The chemical problem at this site is that charged and greasy groups sit side by side. The target, a four helix bundle protein, presents leucines, arginines and acidic residues across its helices and adjoining loops, along with exposed backbone. An antibody has to cover the nonpolar surface without stranding a charge or a hydrogen-bonding group away from water.

Target sequence: MAIHTELPIYKLTYELMLLTMELTKHMPRELKATLGRKLHEECFNLTILVYRANCATAKTPHLDMLLERVQVTELLFRLARDLRAISTGQYSRGFELTDKIGRQGNGWRKHSASSPAAPPSRR

Starting antibody Fv: VH: QITLKESGPTLVKPTQTLTLTCTFSGFSMSDDEIGLSWIRQPPGKALEWLALILIFDYVFNNPSLKSRLTVTKDTSKNQVVLTMTNMDPVDTATYYCARDYSDPHFDYWGQGTLVTVSS VL: DIQMTQSPSSLSTSVGDRVTITCRASQGIDNELAWYQQKPGKAPKLLIYEASTLQSGVASRFSGSGSGTDFTFTISSLQPEDVATYFCQQYPSFPLTFGQGTKLEIK

Computed backbone of the complex, before any changes:
Amino acid sequence: MAIHTELPIYKLTYELMLLTMELTKHMPRELKATLGRKLHEECFNLTILVYRANCATAKTPHLDMLLERVQVTELLFRLARDLRAISTGQYSRGFELTDKIGRQGNGWRKHSASSPAAPPSRR
Amino acid sequence: QITLKESGPTLVKPTQTLTLTCTFSGFSMSDDEIGLSWIRQPPGKALEWLALILIFDYVFNNPSLKSRLTVTKDTSKNQVVLTMTNMDPVDTATYYCARDYSDPHFDYWGQGTLVTVSS
Amino acid sequence: DIQMTQSPSSLSTSVGDRVTITCRASQGIDNELAWYQQKPGKAPKLLIYEASTLQSGVASRFSGSGSGTDFTFTISSLQPEDVATYFCQQYPSFPLTFGQGTKLEIK
Repeated sequence: MAIHTELPIYKLTYELMLLTMELTKHMPRELKATLGRKLHEECFNLTILVYRANCATAKTPHLDMLLERVQVTELLFRLARDLRAISTGQYSRGFELTDKIGRQGNGWRKHSASSPAAPPSRR
Repeated sequence: QITLKESGPTLVKPTQTLTLTCTFSGFSMSDDEIGLSWIRQPPGKALEWLALILIFDYVFNNPSLKSRLTVTKDTSKNQVVLTMTNMDPVDTATYYCARDYSDPHFDYWGQGTLVTVSS
Repeated sequence: DIQMTQSPSSLSTSVGDRVTITCRASQGIDNELAWYQQKPGKAPKLLIYEASTLQSGVASRFSGSGSGTDFTFTISSLQPEDVATYFCQQYPSFPLTFGQGTKLEIK
């Protein structure tokens, strides 16, 4: 079992958290306290779900939740663009990360379903 | 064809409240990609963004004027209304309504209306 | 608030000349910058967004470049109809802010 901080998917969730912190600096004040806070919470949850999946023997429940929260995070990025809290270019940066996390999470879920002892090692 | 037109008084006295209406056609404020802003330009000076209104009546005001501004919309009439309280001669400007699509840079503008504030 | 500073404030040149106008943001804005043309008594017209993307229907002699804090607007060969005031505008941060404008005239 690898330490979760060495996992490529964990590094992507960390990158997404850093991006969200940067984007929140420029949000209108009302949206920082609501949309910005929710984005931070969801990105942090992704990190926690990666940790839980890494620690668990039965990984599928945590990976199912990870994939769901990735979709919620993508929807929040789209809402942020629609509300002009972030630009179209900033949205694209966030989507690139959530897409990568989703693809790697799905690969890990498929690997875990056929071999429950180890997380996927490919990114 | 996308059009916007500002209407309202051209002369107001100090302390009075200004109400301007933007009437538009060729798009709907029910579109979640559309934003509409009020922007003013004092004679010979830079443009100043005042407010943005979005779907579901989300409004963002310029913090420097926030207490004086109210922006509402009537989607059924294709109208957005700016109300600005306590007018002062420094508020003399041409007032524009302008639309954006996805990003707040403005692809369509009204012709503007000059509002003069004097006694 | 992000301040936008343009230079020069006015410019007089000849038909056919290359025109260059600059805009500086007080903070980094990546490429989220627009350029407008405004003729006397008229509303602004969007020419360029994302620092370098030409708006539909805008003549190809107009161009923009830059990222971060320093941006350049160029008219490759000035035409008589290009007499106007030109503004930059940043949009990643509220309040949205505009440059003071550059008045372009023909000698």

The structures and binding outcomes here all come from a prediction model, and none is measured. Numbering is sequential along each chain and follows no antibody scheme. Each design is built on, and compared with, the best so far, called the working design.

## Design 1

Once heavy-chain L54->I + light-chain F94->T is made, the binder is predicted to grip the target far more loosely than the starting design does. Originally, heavy-chain L54 in CDR-H2 lies against target L83 and R84, and light-chain F94 in CDR-L3 also touches that arginine. The variant has no reliable pose. Losing the ring and moving the branch point at 54 may spoil the fit around target R84, but the effects cannot be separated.

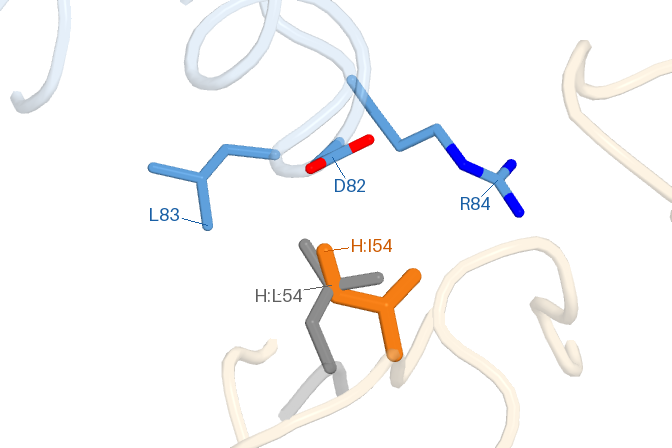
Heavy-chain L54->I is shown near target D82, L83 and R84, with the old side chain gray, the new one orange and target residues blue. These views use one predicted model apiece and draw its polar contacts as dashes; the text counts only contacts that most of the models share.

## Design 2

After heavy-chain L54->N + D103->N, the binder is expected to bind much more loosely. Heavy-chain D103 in CDR-H3 normally hydrogen bonds to both the side chain and backbone of target T88. Asparagine keeps that shape but drops the charge, while at 54 it puts a polar amide where leucine meets target L83. Either could be costly, and no convincing complex emerges to show which. The starting design stays.

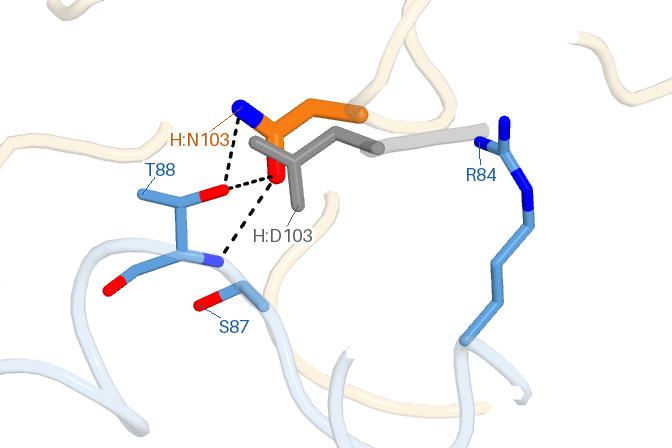
Heavy-chain D103->N is shown with target R84, S87 and T88.

## Design 3

The heavy-chain G35->F + light-chain F94->W variant's predicted grip on the target is far tighter than before. Heavy-chain G35 in CDR-H1 hardly reaches target R84, whereas phenylalanine rests against it. Light-chain W94 keeps its own contact with that arginine, extends to target M27 and P28, and hydrogen bonds to the backbone of target H26 and R84. The broader coverage plausibly outweighs a lost salt bridge between heavy-chain E33 and target R81. This becomes the working design.

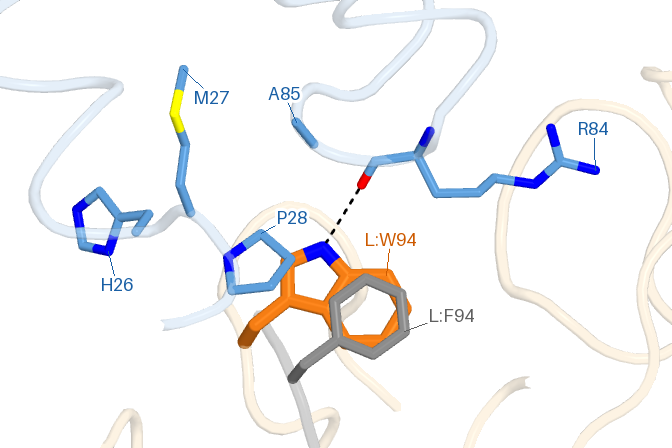
Light-chain F94->W is shown among target H26, M27, P28, R84 and A85.

## Design 4

Consider heavy-chain F35->E + heavy-chain L52->W + light-chain W94->N, which is predicted to worsen binding greatly. All three original side chains lie against target R84, and the variant cannot be placed reliably. Glutamate might look like a natural partner for arginine, but two rings disappear here, and tryptophan may crowd the space that heavy-chain L52 occupies in CDR-H2.

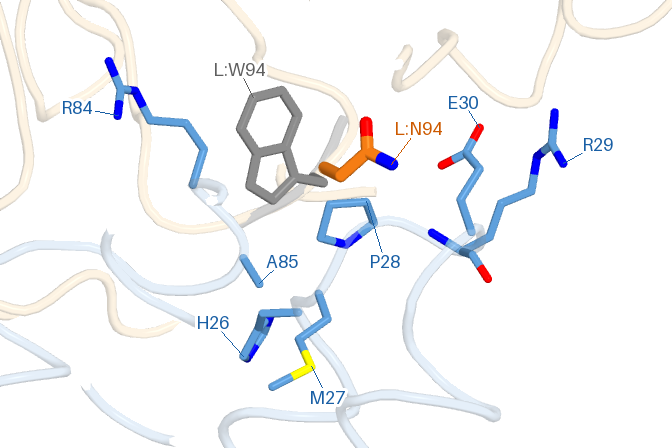
Light-chain W94->N is overlaid on the working design's pose, near target H26, M27, P28 and R84.

## Design 5

Once heavy-chain F60->Y + light-chain E32->T is made, the binder is expected to grip about as tightly as the working design does. Heavy-chain F60 in CDR-H2 touches target P28, E30, L31, L83 and R84. Tyrosine retains the packing against P28 and L31 and adds a hydrogen bond to the L83 backbone, perhaps an even trade. Light-chain position 32 in CDR-L1 only grazes target S87 with either side chain. Neither substitution is kept.

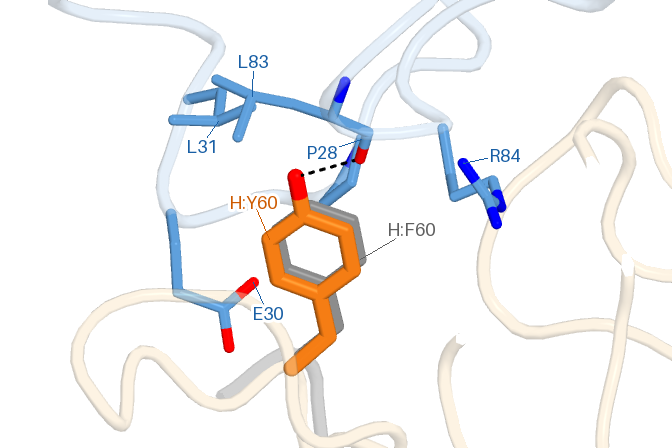
Heavy-chain F60->Y is shown with target P28, E30, L31, L83 and R84.

## Design 6

After heavy-chain S102->R + D103->G, the prediction is much looser binding. In the working design, heavy-chain S102 makes a backbone hydrogen bond with target R84, and heavy-chain D103 holds target T88. Glycine removes that carboxylate, and the new arginine brings positive charge toward a target arginine. Both explanations are inferences, since the variant settles into no clear pose.

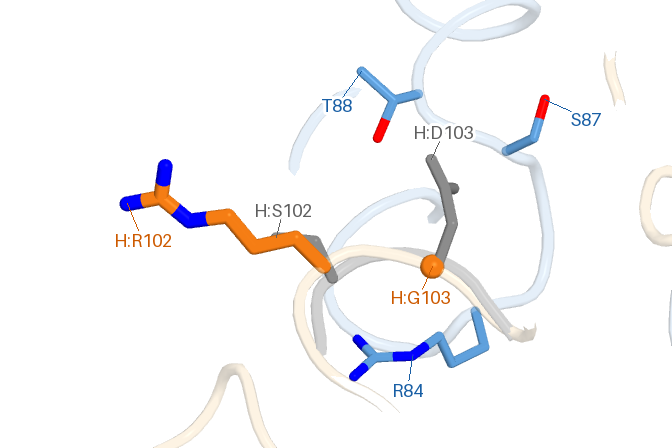
Heavy-chain S102->R + D103->G is overlaid on the working design's pose, beside target R84, S87 and T88.

## Design 7

The heavy-chain D32->G + L54->V variant's modelled grip is tighter than before. Heavy-chain D32 in CDR-H1 sits close to target D82, so two negative charges face each other, and glycine removes one. Valine at 54 only brushes target L83 and R84, where leucine makes fuller contact. Relief of repulsion seems the likelier source of the gain, although the substitutions are not tested apart. Both enter the working design.

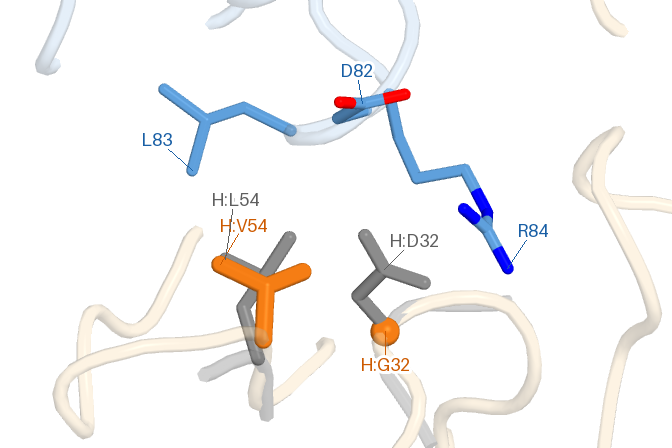
Heavy-chain D32->G + L54->V is shown with target D82, L83 and R84.

## Design 8

Consider heavy-chain F35->G + V54->L + F60->Y, which leaves predicted binding about where it is. Glycine gives up the ring against target R84, while leucine regains contact with target L83 and R84 and tyrosine hydrogen bonds to the backbone of both. Heavy-chain E33 recovers its salt bridge to target R81 but also approaches the acidic target D82. Gains and losses appear to cancel, and the working design is unchanged.

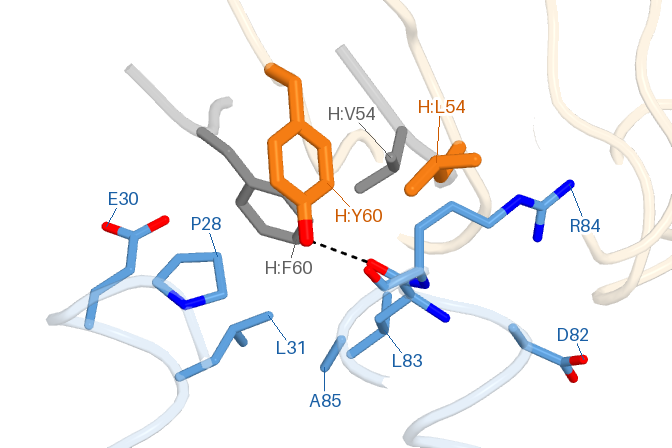
Heavy-chain V54->L + F60->Y is shown near target P28, L31, L83 and R84.

## Design 9

Once heavy-chain F60->R + light-chain E32->S is made, the computed grip is far looser than the working design's. Heavy-chain F60 covers a largely nonpolar patch that includes target P28, L31 and L83, probably a poor home for a charge. Light-chain E32 by now hydrogen bonds to target S87 and the G89 backbone, which serine may be too short to reach. No trustworthy pose is available to check either idea.

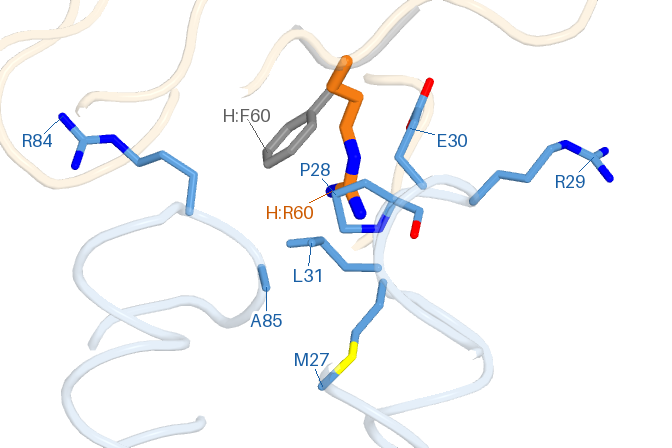
Heavy-chain F60->R is overlaid on the working design's pose, near target P28, E30, L31 and R84.

## Design 10

After heavy-chain F35->G + heavy-chain F60->Y + light-chain W94->F, the binder is predicted to bind tighter. Heavy-chain Y60 rests against target P28 and R84 and hydrogen bonds to the target backbone at L83 and R84. Light-chain F94 keeps only the arginine contact, and the salt bridge from heavy-chain E33 to target R81 returns.

This becomes the working design, even though it undoes both substitutions of design 3. Tyrosine may fit best with smaller neighbours, since designs 5 and 8 pair it with light-chain W94 and gain nothing. They differ elsewhere too, so the contacts do not fully explain the result.

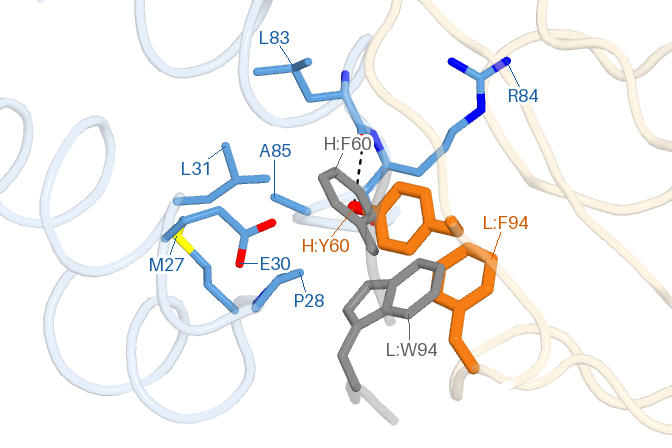
Heavy-chain F60->Y + light-chain W94->F is shown with target M27, P28, L83 and R84.

## Design 11

The heavy-chain I34->V + D100->S variant's predicted grip is far looser than before. Heavy-chain D100 in CDR-H3 forms a salt bridge with target R84, while the neutral serine scarcely reaches it. Heavy-chain position 34 in CDR-H1 makes only glancing contact either way. The lost charge pair is the probable cause, though valine could also alter how its loop is supported.

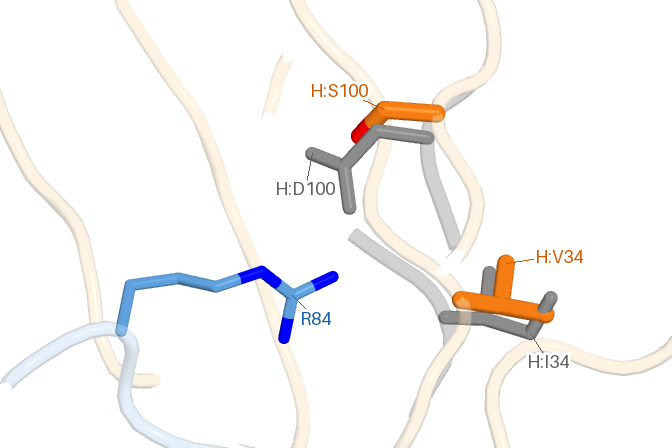
Heavy-chain I34->V + D100->S is shown beside target R84.

## Design 12

Consider heavy-chain I34->E + Y60->V, which sharply worsens modelled binding. Valine makes no lasting target contact, so the tyrosine's packing and its hydrogen bonds to target L83 and R84 vanish. Glutamate at 34 gains no salt bridge despite lying near that arginine. The missing ring is a plausible cause, but replacing a hydrophobic residue with a charge may also disturb CDR-H1.

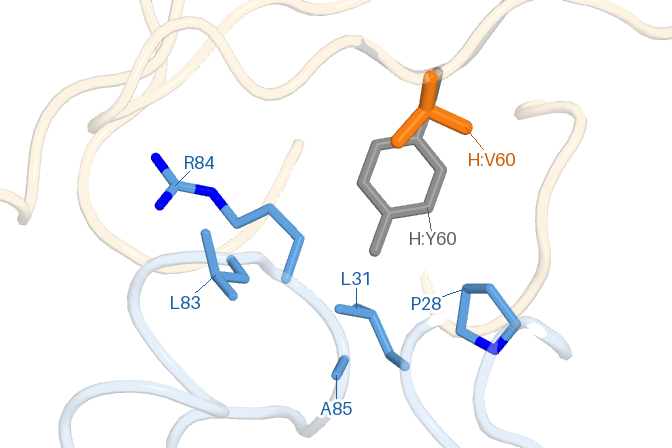
Heavy-chain Y60->V is shown with target P28, L31, L83, R84 and A85.

## Design 13

Once heavy-chain E33->N + Y58->E is made, the binder is expected to hold the target far more loosely than the working design does. Asparagine cannot replace the salt bridge from heavy-chain E33 to target R81. Heavy-chain Y58 in CDR-H2 lies across target L31 and L83 and hydrogen bonds to target E30, so glutamate would probably uncover the leucines and set acid against acid. The variant's own pose is too uncertain to confirm this.

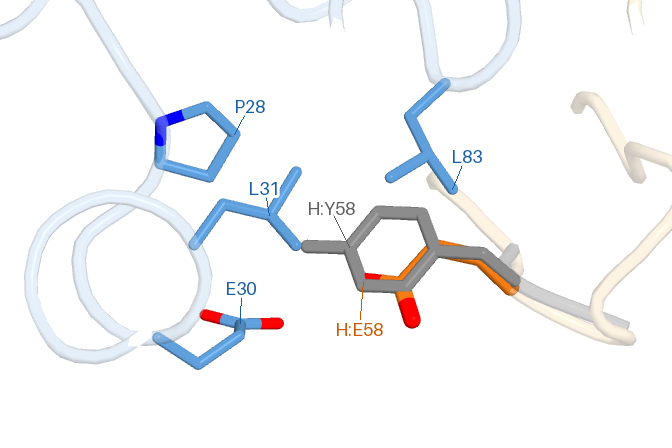
Heavy-chain Y58->E is overlaid on the working design's pose, beside target P28, E30, L31 and L83.

## Design 14

After heavy-chain G32->R + Y60->H, the binder is predicted to bind more loosely. The arginine forms a salt bridge with target D82 but also comes close to the positive target R78. Histidine keeps the hydrogen bond to the target L83 backbone, yet loses the one to R84 and the contact with P28. The new charge pair apparently fails to cover these costs.

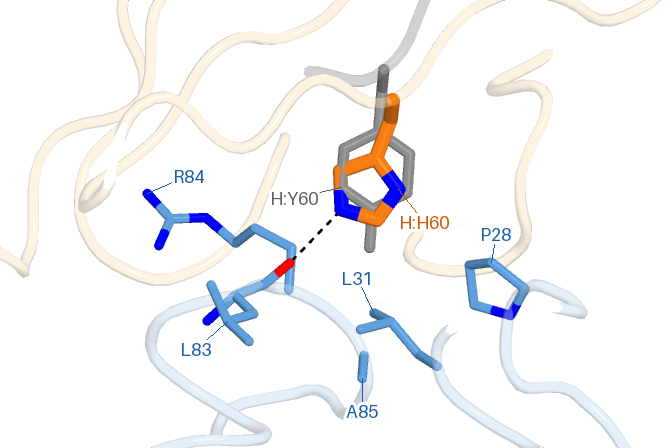
Heavy-chain Y60->H is shown near target P28, L31, L83, R84 and A85.

## Design 15

The heavy-chain D100->Y + S102->Y variant's computed grip is much looser than before. Both original side chains are small, with the aspartate pairing with target R84 and the serine tucked against target R81. Two tyrosines remove the charge and probably overfill this part of CDR-H3, though there is no dependable complex to inspect. Neither is kept.

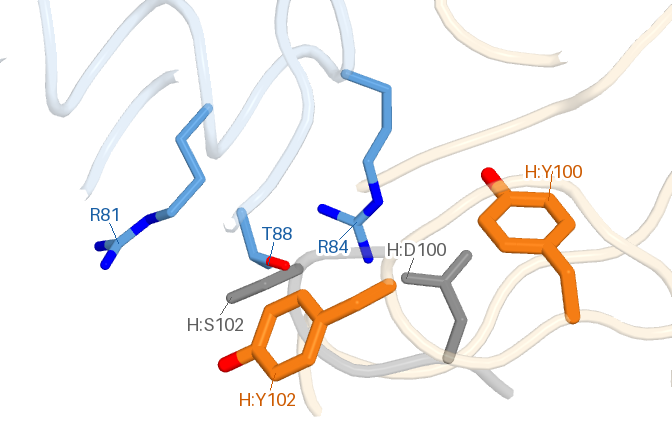
Heavy-chain D100->Y + S102->Y is shown with target R81, R84 and T88.

## What the predictions favor

Design 10 ranks best overall, with predicted binding far better than the start. Its net difference is heavy-chain D32->G + L54->V + F60->Y.

Its sequence: VH: QITLKESGPTLVKPTQTLTLTCTFSGFSMSDGEIGLSWIRQPPGKALEWLALIVIFDYVYNNPSLKSRLTVTKDTSKNQVVLTMTNMDPVDTATYYCARDYSDPHFDYWGQGTLVTVSS VL: DIQMTQSPSSLSTSVGDRVTITCRASQGIDNELAWYQQKPGKAPKLLIYEASTLQSGVASRFSGSGSGTDFTFTISSLQPEDVATYFCQQYPSFPLTFGQGTKLEIK

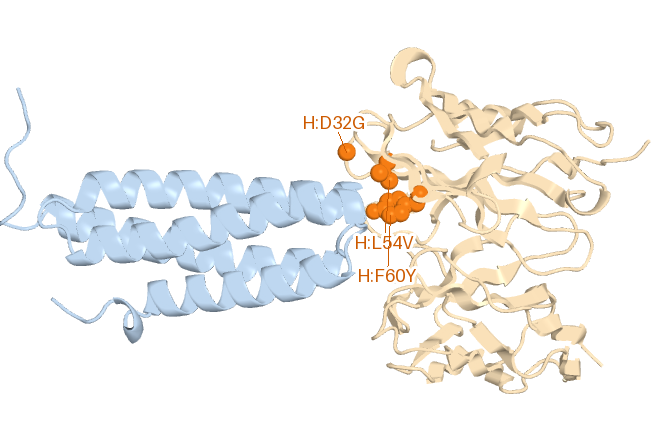
The whole final complex is shown with the target pale blue, the binder pale orange and side chains that differ from the start as orange spheres.

The predictions favor a binder organized around target R84, with an acid at heavy-chain 100 to pair with its charge and aromatic rings at heavy-chain 60 and light-chain 94 to cover it. Tyrosine at 60 also reaches the target backbone, and fares best alongside heavy-chain G35 and light-chain F94.

Around that centre, they favor hydrophobic heavy-chain V54, I55, F56 and Y58 over target L31, L79 and L83. The polar contacts come from heavy-chain E33 at target R81, a small heavy-chain S102, heavy-chain D103 at target T88 and light-chain E32 at target S87. At heavy-chain 32, the preferred designs carry glycine in place of either charge.

They disfavor charges on the hydrophobic face of CDR-H2, bulky residues at heavy-chain 100 and 102, loss of the CDR-H3 acids and small polar residues at light-chain 94. Because every design changes several residues together, these preferences are firmer for the combinations than for any single position.